Target, an integron gene cassette protein from Sphingobium: MIISFIDERFELVDTDNFRELKLAATAPLPPRMLKDQLGRIDGDHVWVGEPWFLAQPCAESHEWVGLFRQMKEYASGMGWVDSSGAIRVHIETSHDESITG

Starting design, a 94-residue minibinder: NPNANSSKQFGEGFLLFVQLKRRQYLVEKIKAAGGDKKKLEKVLAALRKFKKEIDAAAKKSSEMPELEKKMVPEVRKDYKKFVAEVKAELKKNQ

In silico complex, binder last:
């Protein structure tokens, strides 16, 4: 699943893909925008609280929430969950989003 | 190629676990809708195919990260319990 920046808002897309969890951007985002909408910045990562994920439209699905909690449990086992329960999300800035260019 | 697949964050054991959980949720829906035996038989047939994927992962689990080494045996155990559950549901009322 991917955190995307769309119309000045972060939203969760590709929500049925549990192979990855990242923030994808076509250009560097202002640190204030990441902090104000998502959470604490830590190098090329942002720590995103569970409440942000549970506020997404896909969280209306009991099945999605169950799978998300298992993904968080796996992330915790890898050291990708902090003491507040926030999940570490890699920020991937790609200038090559125009693959055909 | 900078857009090449460079971030497999979640291992094969976890992805097998997700596939198993999705089938468990599907069976919950089938049971809540009245337990259609044809649908349960389709799930059981899909589980026989899925066993091959689990067994293949178990065969190479020694090459996996420590977390994945633990997960593949747990997926295999949960698979056996779930197959038994689906078979028991098929026998309900007979």
């Amino acid at each position: 699943m991917i955190i995307s920046f769309i119309d000045e808002r972060f939203e969760l897309v590709d929500t049925d893909n549990f192979r990855e969890l990242k923030l994808a951007a076509t250009a560097p985002l202002p640190p204030r925008m990441l902090k104000d909408q998502l959470g604490r910045i830590d190098g090329d990562h942002v720590w995103v609280g569970e409440p942000w994920f549970l506020a997404q439209p896909c969280a209306e699905s009991h099945e999605w929430v169950g799978l998300f909690r298992q993904m968080k449990e796996y992330a915790s086992g890898m050291g990708w969950v902090d003491s507040s329960g926030a999940i570490r999300v890699h920020i991937e800035t790609s200038h090559d989003e125009s693959i055909t260019g | 190629n900078p857009n090449a697949n460079s971030s497999k964050q979640f291992g094969e054991g976890f992805l097998l676990f997700v596939q198993l959980k999705r089938r468990q949720y599907l069976v919950e829906k089938i049971k809540a809708a009245g337990g259609d035996k044809k649908k349960l038989e389709k799930v059981l047939a899909a589980l026989r195919k899925f066993k091959k994927e689990i067994d293949a992962a178990a065969k190479k689990s020694s090459e996996m990260p420590e977390l994945e080494k633990k997960m593949v045996p747990e997926v295999r155990k949960d698979y056996k319990k779930f197959v038994a559950e689906v078979k028991a549901e098929l026998k309900k009322n007979q």

The site spans a helical stretch of the target, carrying Glu63, Leu67, Gln70, Met71 and Tyr74, the loop and strand from Asp16 to Leu21, and Trp80 in another loop. The binder meets it with an N-terminal loop and its first and third helices. All structures and binding outcomes here are computed, not measured. Every edit is made on the binder, in the working design: the best so far, initially the starting sequence.

## Variant 1

Problem: Phe10, in the binder's loop, pairs its backbone with target Arg19 and nestles among Arg19, Glu20, Leu21, Met71, Tyr74 and Trp80. Does phenylalanine 10 to leucine reduce affinity?

Solution: Yes, predicted affinity falls sharply, and no reliable bound structure emerges. Leucine probably cannot fill this pocket as the flat ring does.

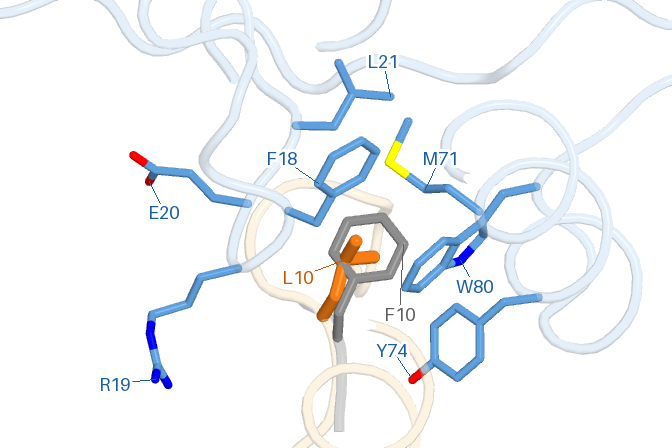
Phenylalanine 10 (gray) to leucine (orange), with target residues including Arg19, Leu21, Met71, Tyr74 and Trp80 in blue. Each close-up shows one of several predicted models, with close polar atoms joined by dashes; the text counts only contacts that most of the models share.

## Variant 2

Problem: Phe14 in the first helix touches target Gln70, Met71 and Tyr74, and Glu68 in the third hydrogen-bonds to that tyrosine. Should I worry about phenylalanine 14 to tyrosine plus glutamate 68 to lysine?

Solution: Yes, binding is predicted to worsen greatly, leaving the binder's placement uncertain. A hydroxyl in greasy surroundings or the loss of a hydrogen-bond acceptor could be responsible.

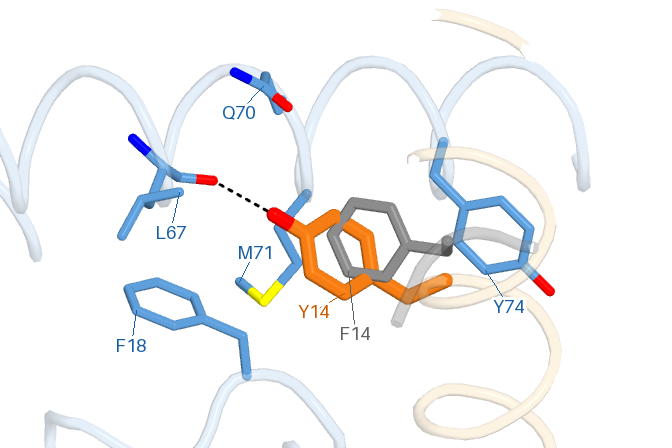
Phenylalanine 14 to tyrosine, near target Gln70, Met71 and Tyr74.

## Variant 3

Problem: Leu15, in the first helix, rests against target Arg19. Could you tell me whether leucine 15 to glutamine is likely to hurt the interaction?

Solution: No, it is predicted to help, and Gln15 joins the working design. It still touches target Arg19 and adds a hydrogen bond to the backbone of target Phe18. The amide probably satisfies a polar group that leucine cannot.

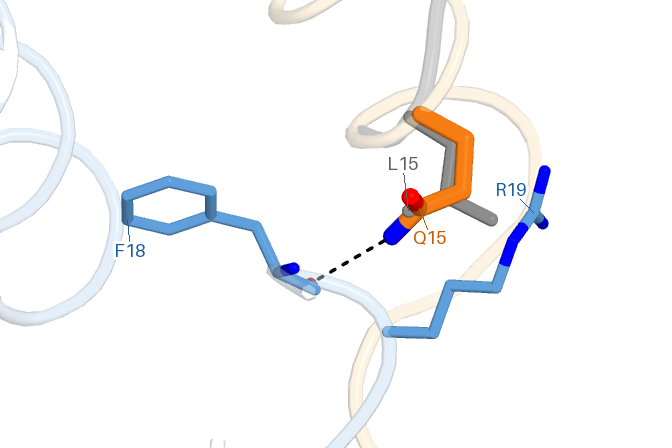
Leucine 15 to glutamine, beside target Phe18 and Arg19.

## Variant 4

Problem: The binder's Met71, in the third helix, leans on target Tyr74. Methionine 71 to phenylalanine: good idea or bad for binding?

Solution: Bad idea; predicted binding drops steeply, with no dependable model of the complex. A rigid ring may not fit where flexible methionine does.

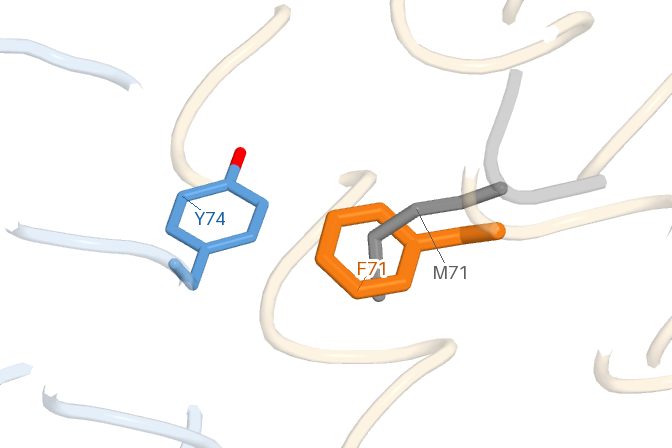
Methionine 71 to phenylalanine, overlaid on the earlier pose beside target Tyr74.

## Variant 5

Problem: In the working design, loop residue Gln9 hydrogen-bonds to the backbone of target Leu21 and touches target Trp80. Does glutamine 9 to valine reduce affinity?

Solution: Yes, the computed loss is large. Valine keeps the Trp80 contact but lacks the hydrogen bond, which probably helps fasten the loop to the target's strand.

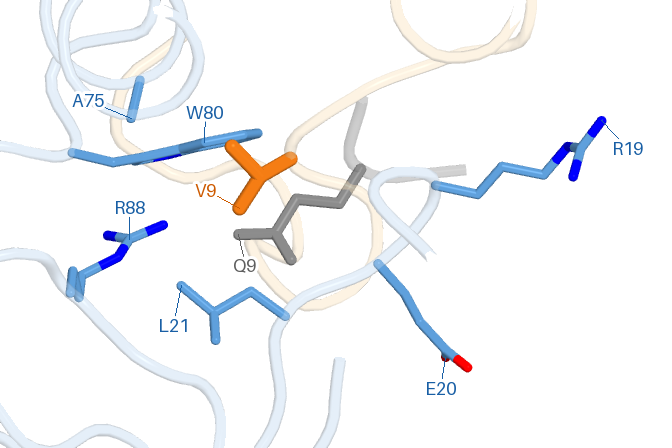
Glutamine 9 to valine, near target Arg19, Leu21 and Trp80.

## Variant 6

Problem: Binder Phe10 occupies the pocket, and Glu68 bonds to target Tyr74. Might phenylalanine 10 to tryptophan with glutamate 68 to aspartate wreck binding?

Solution: Yes, binding is predicted to be much worse. Both residues keep their contacts, and tryptophan even reaches target Ala75, but binder Gln15 loses its hydrogen bond and Val18 leaves target Leu67. The larger ring may displace the first helix, although the edits are not tested separately.

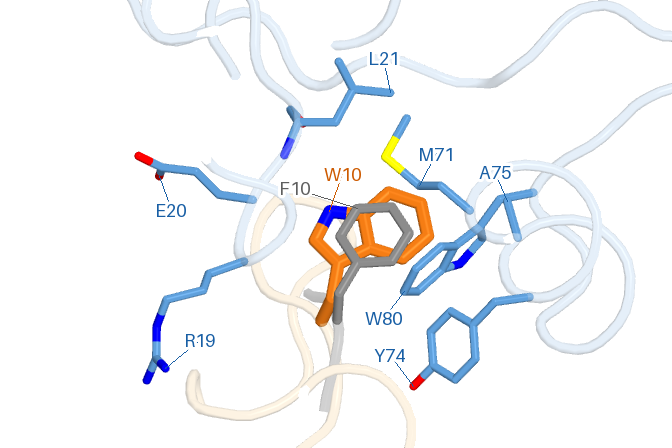
Phenylalanine 10 to tryptophan, among target Leu21, Tyr74, Ala75 and Trp80.

## Variant 7

Problem: Tyr25, in the first helix, lies against target Glu63. Could you say whether tyrosine 25 to lysine is likely to hurt?

Solution: Yes, it is predicted to hurt badly, and the binder cannot be placed reliably. Although lysine offers glutamate an opposite charge, the broad ring seems to matter more.

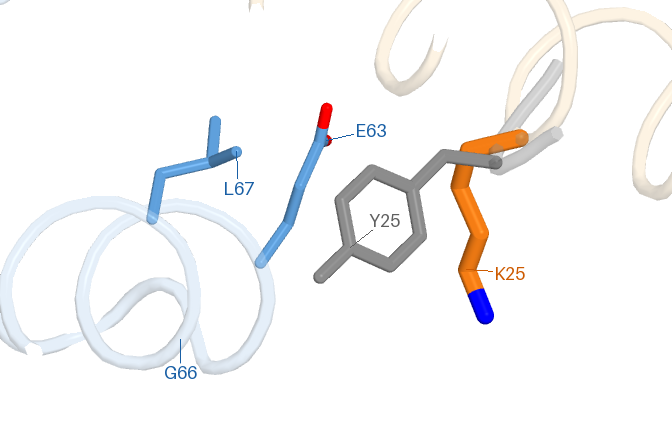
Tyrosine 25 to lysine, near target Glu63, Gly66 and Leu67.

## Variant 8

Problem: Arg22, in the first helix, holds target Asp16 by a salt bridge and a hydrogen bond to its backbone, while Glu68 bonds to target Tyr74. Arginine 22 to valine with glutamate 68 to valine: good idea or bad?

Solution: Bad idea; modelled binding plummets, and no convincing complex forms. Valine's side chain can make none of these polar links, so either edit could be at fault.

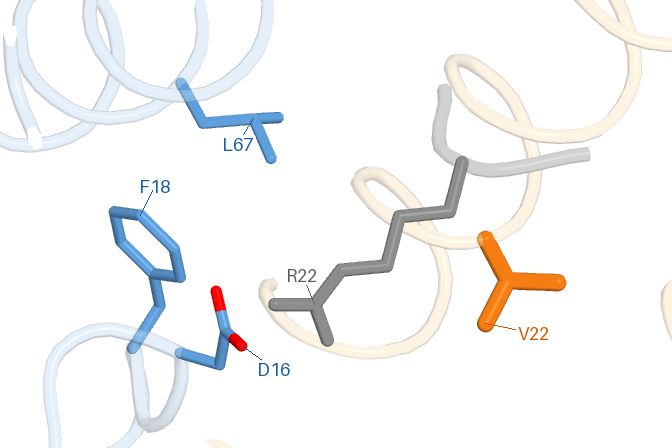
Arginine 22 to valine, overlaid on the earlier pose near target Asp16, Phe18 and Leu67.

## Variant 9

Problem: Lys8, in the binder's loop, has no lasting contact, and Glu68 bonds to target Tyr74. Does lysine 8 to glycine with glutamate 68 to aspartate reduce affinity?

Solution: No, predicted affinity rises, and both edits carry forward. Gly8 pairs its backbone with target Leu21, and Asp68 keeps the bond to Tyr74. The gain comes despite Val18 leaving target Leu67 and binder Arg22 losing its salt bridge. Glycine's flexibility may let the loop settle along the strand, though neither edit can be credited alone.

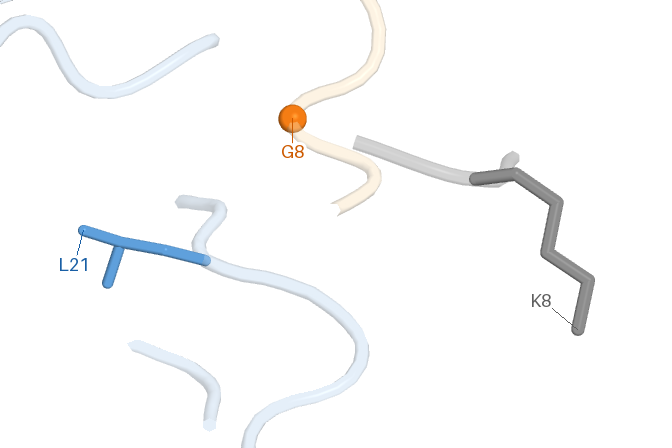
Lysine 8 to glycine beside target Leu21, with the old binder overlaid on the new pose.

## Variant 10

Problem: Gln15 bonds to the backbone of target Phe18, and binder Met71 touches target Tyr74. Should glutamine 15 to valine plus methionine 71 to tyrosine worry me?

Solution: Yes, far weaker binding is expected. Val15 touches target Arg19 but lacks the hydrogen bond, and Tyr71 only grazes target Tyr74. Binder Glu12 gains a salt bridge to target Arg19, while Tyr25 and Lys29 let go of target Leu67 and Glu63, respectively. Both edits plausibly contribute, given variants 3 and 4.

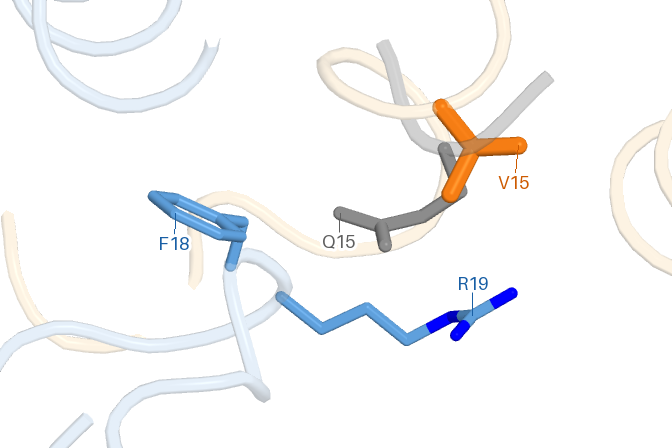
Glutamine 15 to valine, beside target Phe18 and Arg19.

## Variant 11

Problem: Loop residue Asn5 brushes target Trp80 and Arg88, and Lys29 in the first helix forms a salt bridge with target Glu63. Would you expect asparagine 5 to proline with lysine 29 to arginine to hurt?

Solution: No, the pair is predicted to help, and both enter the working design. Pro5 skims target Met78 and Trp80, and Arg29 keeps the salt bridge. These contacts do not explain the gain, though proline might stiffen the loop.

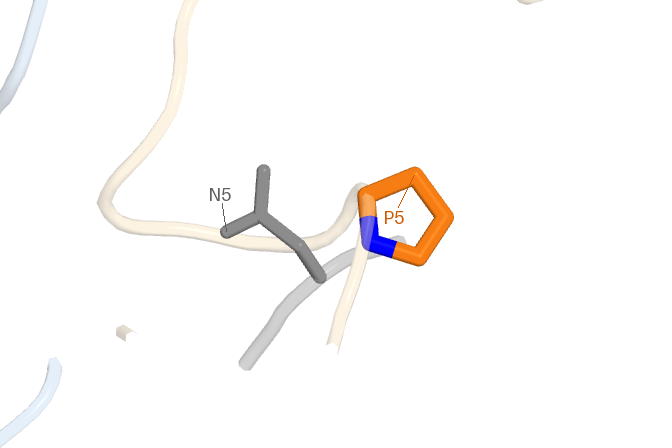
Asparagine 5 to proline, with no target residue close enough to show.

## Variant 12

Problem: Binder Phe10 fills the pocket, and Tyr25 covers target Glu63 and Leu67. Phenylalanine 10 to valine with tyrosine 25 to lysine: good idea or bad?

Solution: Bad idea; computed binding falls heavily, with no trustworthy placement. Losing either ring alone is costly in variants 1 and 7, so both losses probably count.

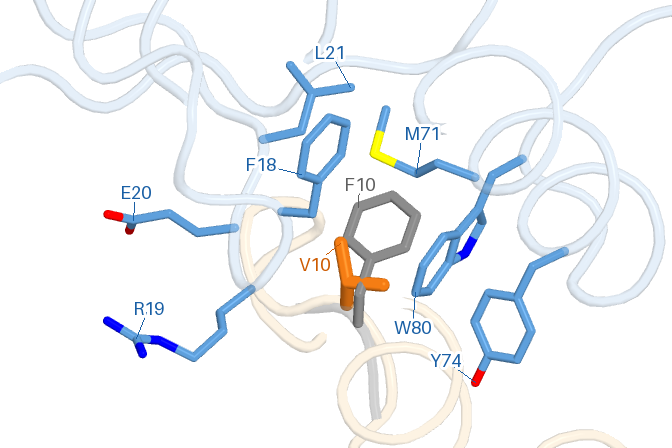
Phenylalanine 10 to valine, among target Leu21, Met71, Tyr74 and Trp80.

## Variant 13

Problem: Gln9 now only grazes target Arg19, Tyr74 and Trp80, and Arg48, in the binder's second helix, makes no consistent contact. Does glutamine 9 to histidine with arginine 48 to glutamine reduce affinity?

Solution: No, predicted affinity stays about level, and neither edit is kept. His9 grazes the same residues, Gln48 stays uninvolved, and binder Phe10 adds a contact with target Ala75. Neither edited side chain seems to bear much load.

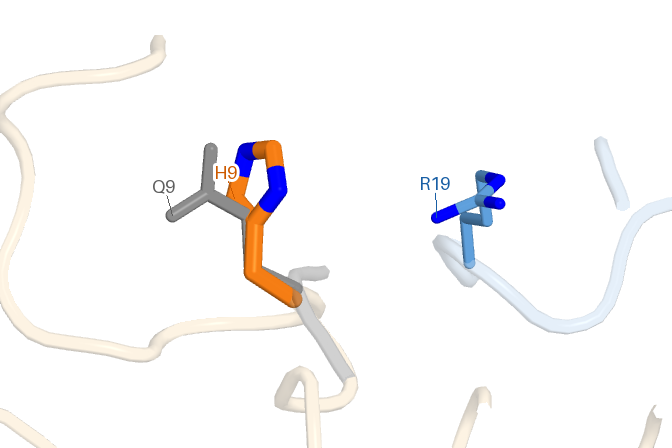
Glutamine 9 to histidine, near target Arg19.

## Variant 14

Problem: Loop residue Ser6 brushes target Trp80, while Arg22 bonds to the backbone of target Asp16 and touches target Leu67. Is serine 6 to lysine with arginine 22 to lysine cause for worry?

Solution: No, modelled binding hardly moves, and the working design stands. Lys6 remains peripheral, while Lys22 keeps both contacts and adds target Phe18. Another long, positive side chain apparently does arginine's job.

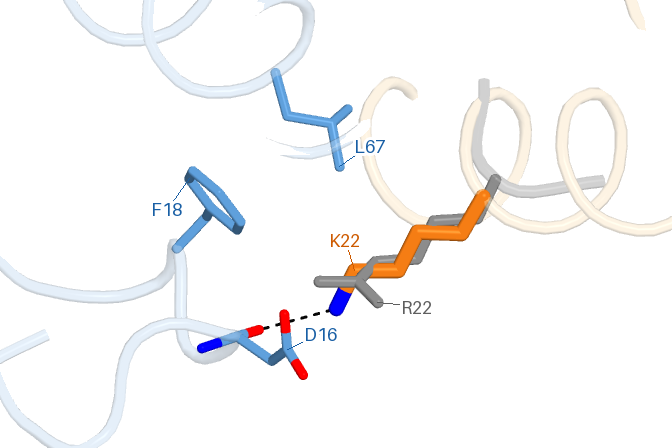
Arginine 22 to lysine, near target Asp16, Phe18 and Leu67.

## Variant 15

Problem: Binder Phe10 sits in the pocket, with Phe14 on target Gln70, Met71 and Tyr74. Could you tell me whether phenylalanine 10 to methionine with phenylalanine 14 to tyrosine is likely to hurt?

Solution: Yes, the predicted damage is severe. Met10 keeps the backbone pairing but misses target Leu21 and Trp80, and Tyr14 misses target Gln70. Binder Gln15 loses its hydrogen bond, though Arg22 gains contact with target Asp16. An underfilled pocket and the added hydroxyl are both plausible causes.

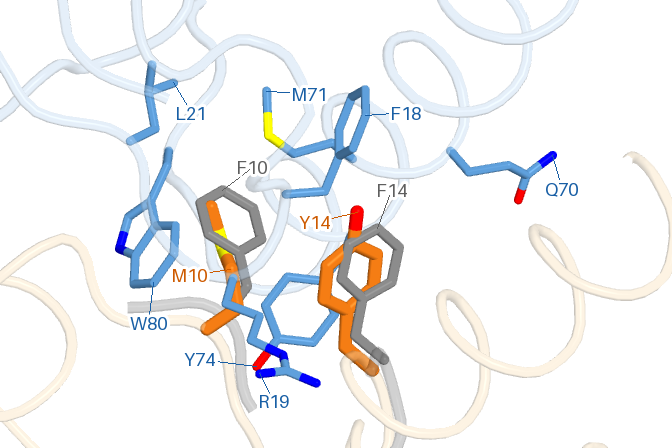
Phenylalanine 10 to methionine and phenylalanine 14 to tyrosine, with target Leu21, Gln70, Tyr74 and Trp80.

## Variant 16

Problem: Gln9 still lightly touches target Arg19, Tyr74 and Trp80. Glutamine 9 to histidine on its own: good idea or bad?

Solution: Neither, really; predicted binding holds steady, and Gln9 stays. The contacts match variant 13. Position 9 may matter less than in variant 5 because Gly8 now supplies the bond to target Leu21, or histidine may simply suit the loop better than valine.

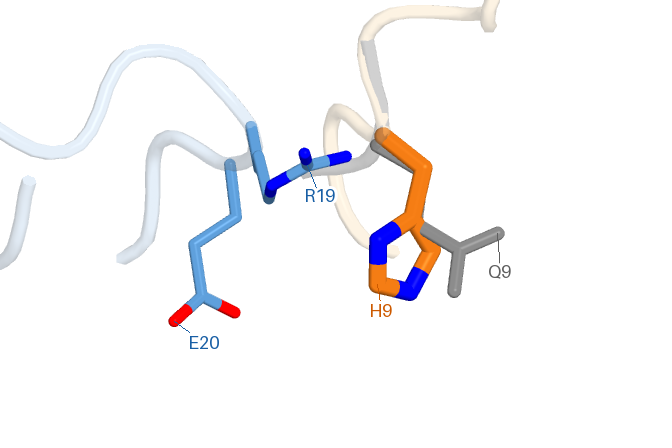
Glutamine 9 to histidine, near target Arg19 and Glu20.

## Variant 17

Problem: Gly8 pairs with the backbone of target Leu21, and Arg29 forms a salt bridge with target Glu63. Does glycine 8 to lysine with arginine 29 to lysine reduce affinity?

Solution: Yes, predicted affinity drops greatly, and the bound arrangement becomes uncertain. Since Lys29 serves adequately in variant 9, losing glycine is the likelier cause, though that edit is not isolated.

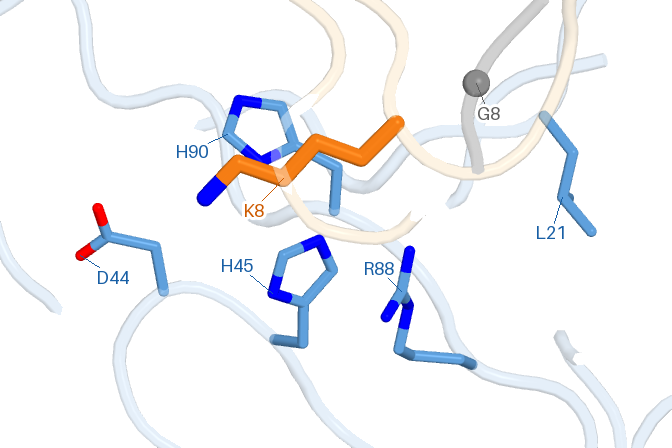
Glycine 8 to lysine, overlaid on the earlier pose near target Leu21, His45, Arg88 and His90.

## Variant 18

Problem: Loop residue Ser7 hydrogen-bonds to target Arg88, near the pocket holding binder Phe10. Should I worry about serine 7 to phenylalanine with phenylalanine 10 to isoleucine?

Solution: Yes, binding is predicted to suffer greatly. Phe7 settles against target Leu21, Met71, Ala75, Trp80 and Ile87, but Ile10 misses target Leu21 and Trp80, and the hydrogen bonds from binder positions 7 and 8 vanish. The loop appears to rearrange, gaining greasy contacts that do not repay these losses.

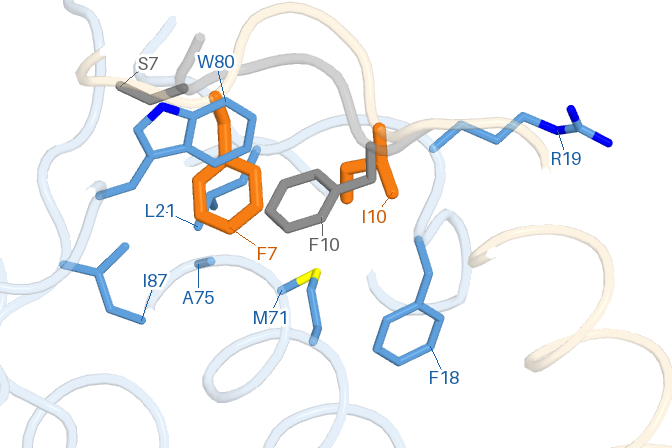
Serine 7 to phenylalanine and phenylalanine 10 to isoleucine, with target Leu21, Met71, Trp80 and Ile87.

## Variant 19

Problem: Phe14 touches target Gln70, Met71 and Tyr74, and the binder's Leu67, in the third helix, touches target Tyr74, Gly77 and Met78. Would you expect phenylalanine 14 to leucine with leucine 67 to histidine to hurt?

Solution: Yes, the modelled interaction is much weaker. Leu14 trades target Gln70 for Phe18, and His67 loses target Gly77. Binder Gly11 and Arg22 lose their hydrogen bonds to target Tyr74 and Asp16, although Glu12 gains a salt bridge with target Arg19. Either edit may loosen the hydrophobic fit around the target's tyrosine.

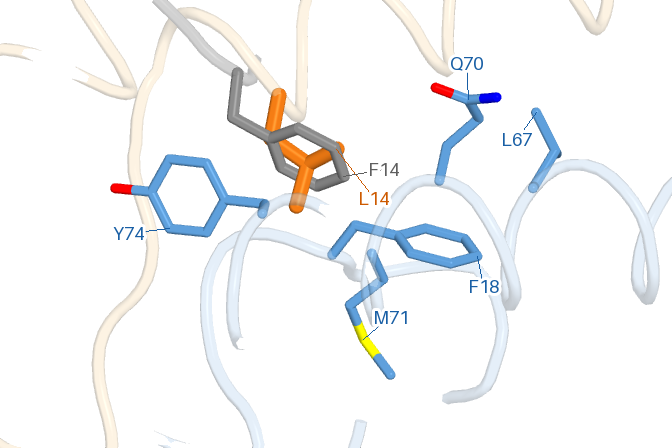
Phenylalanine 14 to leucine, near target Phe18, Gln70, Met71 and Tyr74.

## What the target favors

The best design overall is variant 11, predicted to bind far better than the start. It carries asparagine 5 to proline, lysine 8 to glycine, leucine 15 to glutamine, lysine 29 to arginine and glutamate 68 to aspartate.

Final sequence: NPNAPSSGQFGEGFQLFVQLKRRQYLVERIKAAGGDKKKLEKVLAALRKFKKEIDAAAKKSSEMPELDKKMVPEVRKDYKKFVAEVKAELKKNQ

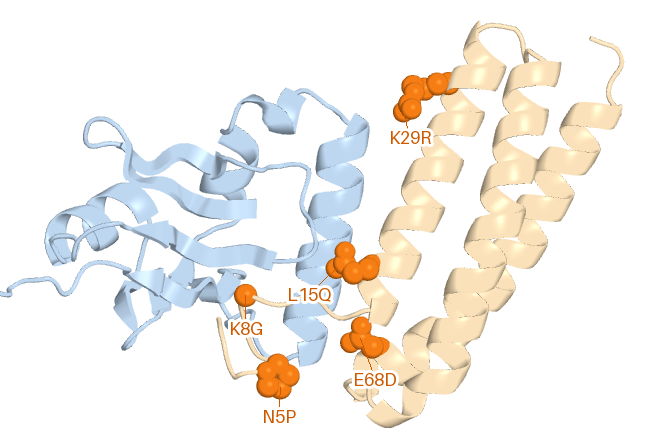
The final complex, with the target pale blue, the binder pale orange and side chains that differ from the start as orange spheres.

The predictions favor a closely fitted hydrophobic core, with binder Phe10 in the pocket and binder Phe14, Leu67 and Met71 around target Tyr74. Every variant replacing one of these fares far worse, though only positions 10 and 71 are tested alone. Farther along the first helix, they favor the ring of Tyr25 over target Glu63 and Leu67.

Around that core, they favor hydrogen bonds to the target's backbone, made by the binder's main chain at Gly8 and Phe10, an amide at position 15, and arginine or lysine at 22. The favored designs also keep a positive residue at 29 for target Glu63 and an acidic one at 68 for target Tyr74. Binder positions 6, 9 and 48 tolerate the substitutions tried in the final design.

The predictions argue against resizing the ring at 10, putting a ring at 71, restoring lysine at 8, trading Tyr25 for a charge, or replacing a hydrogen-bonding side chain with valine.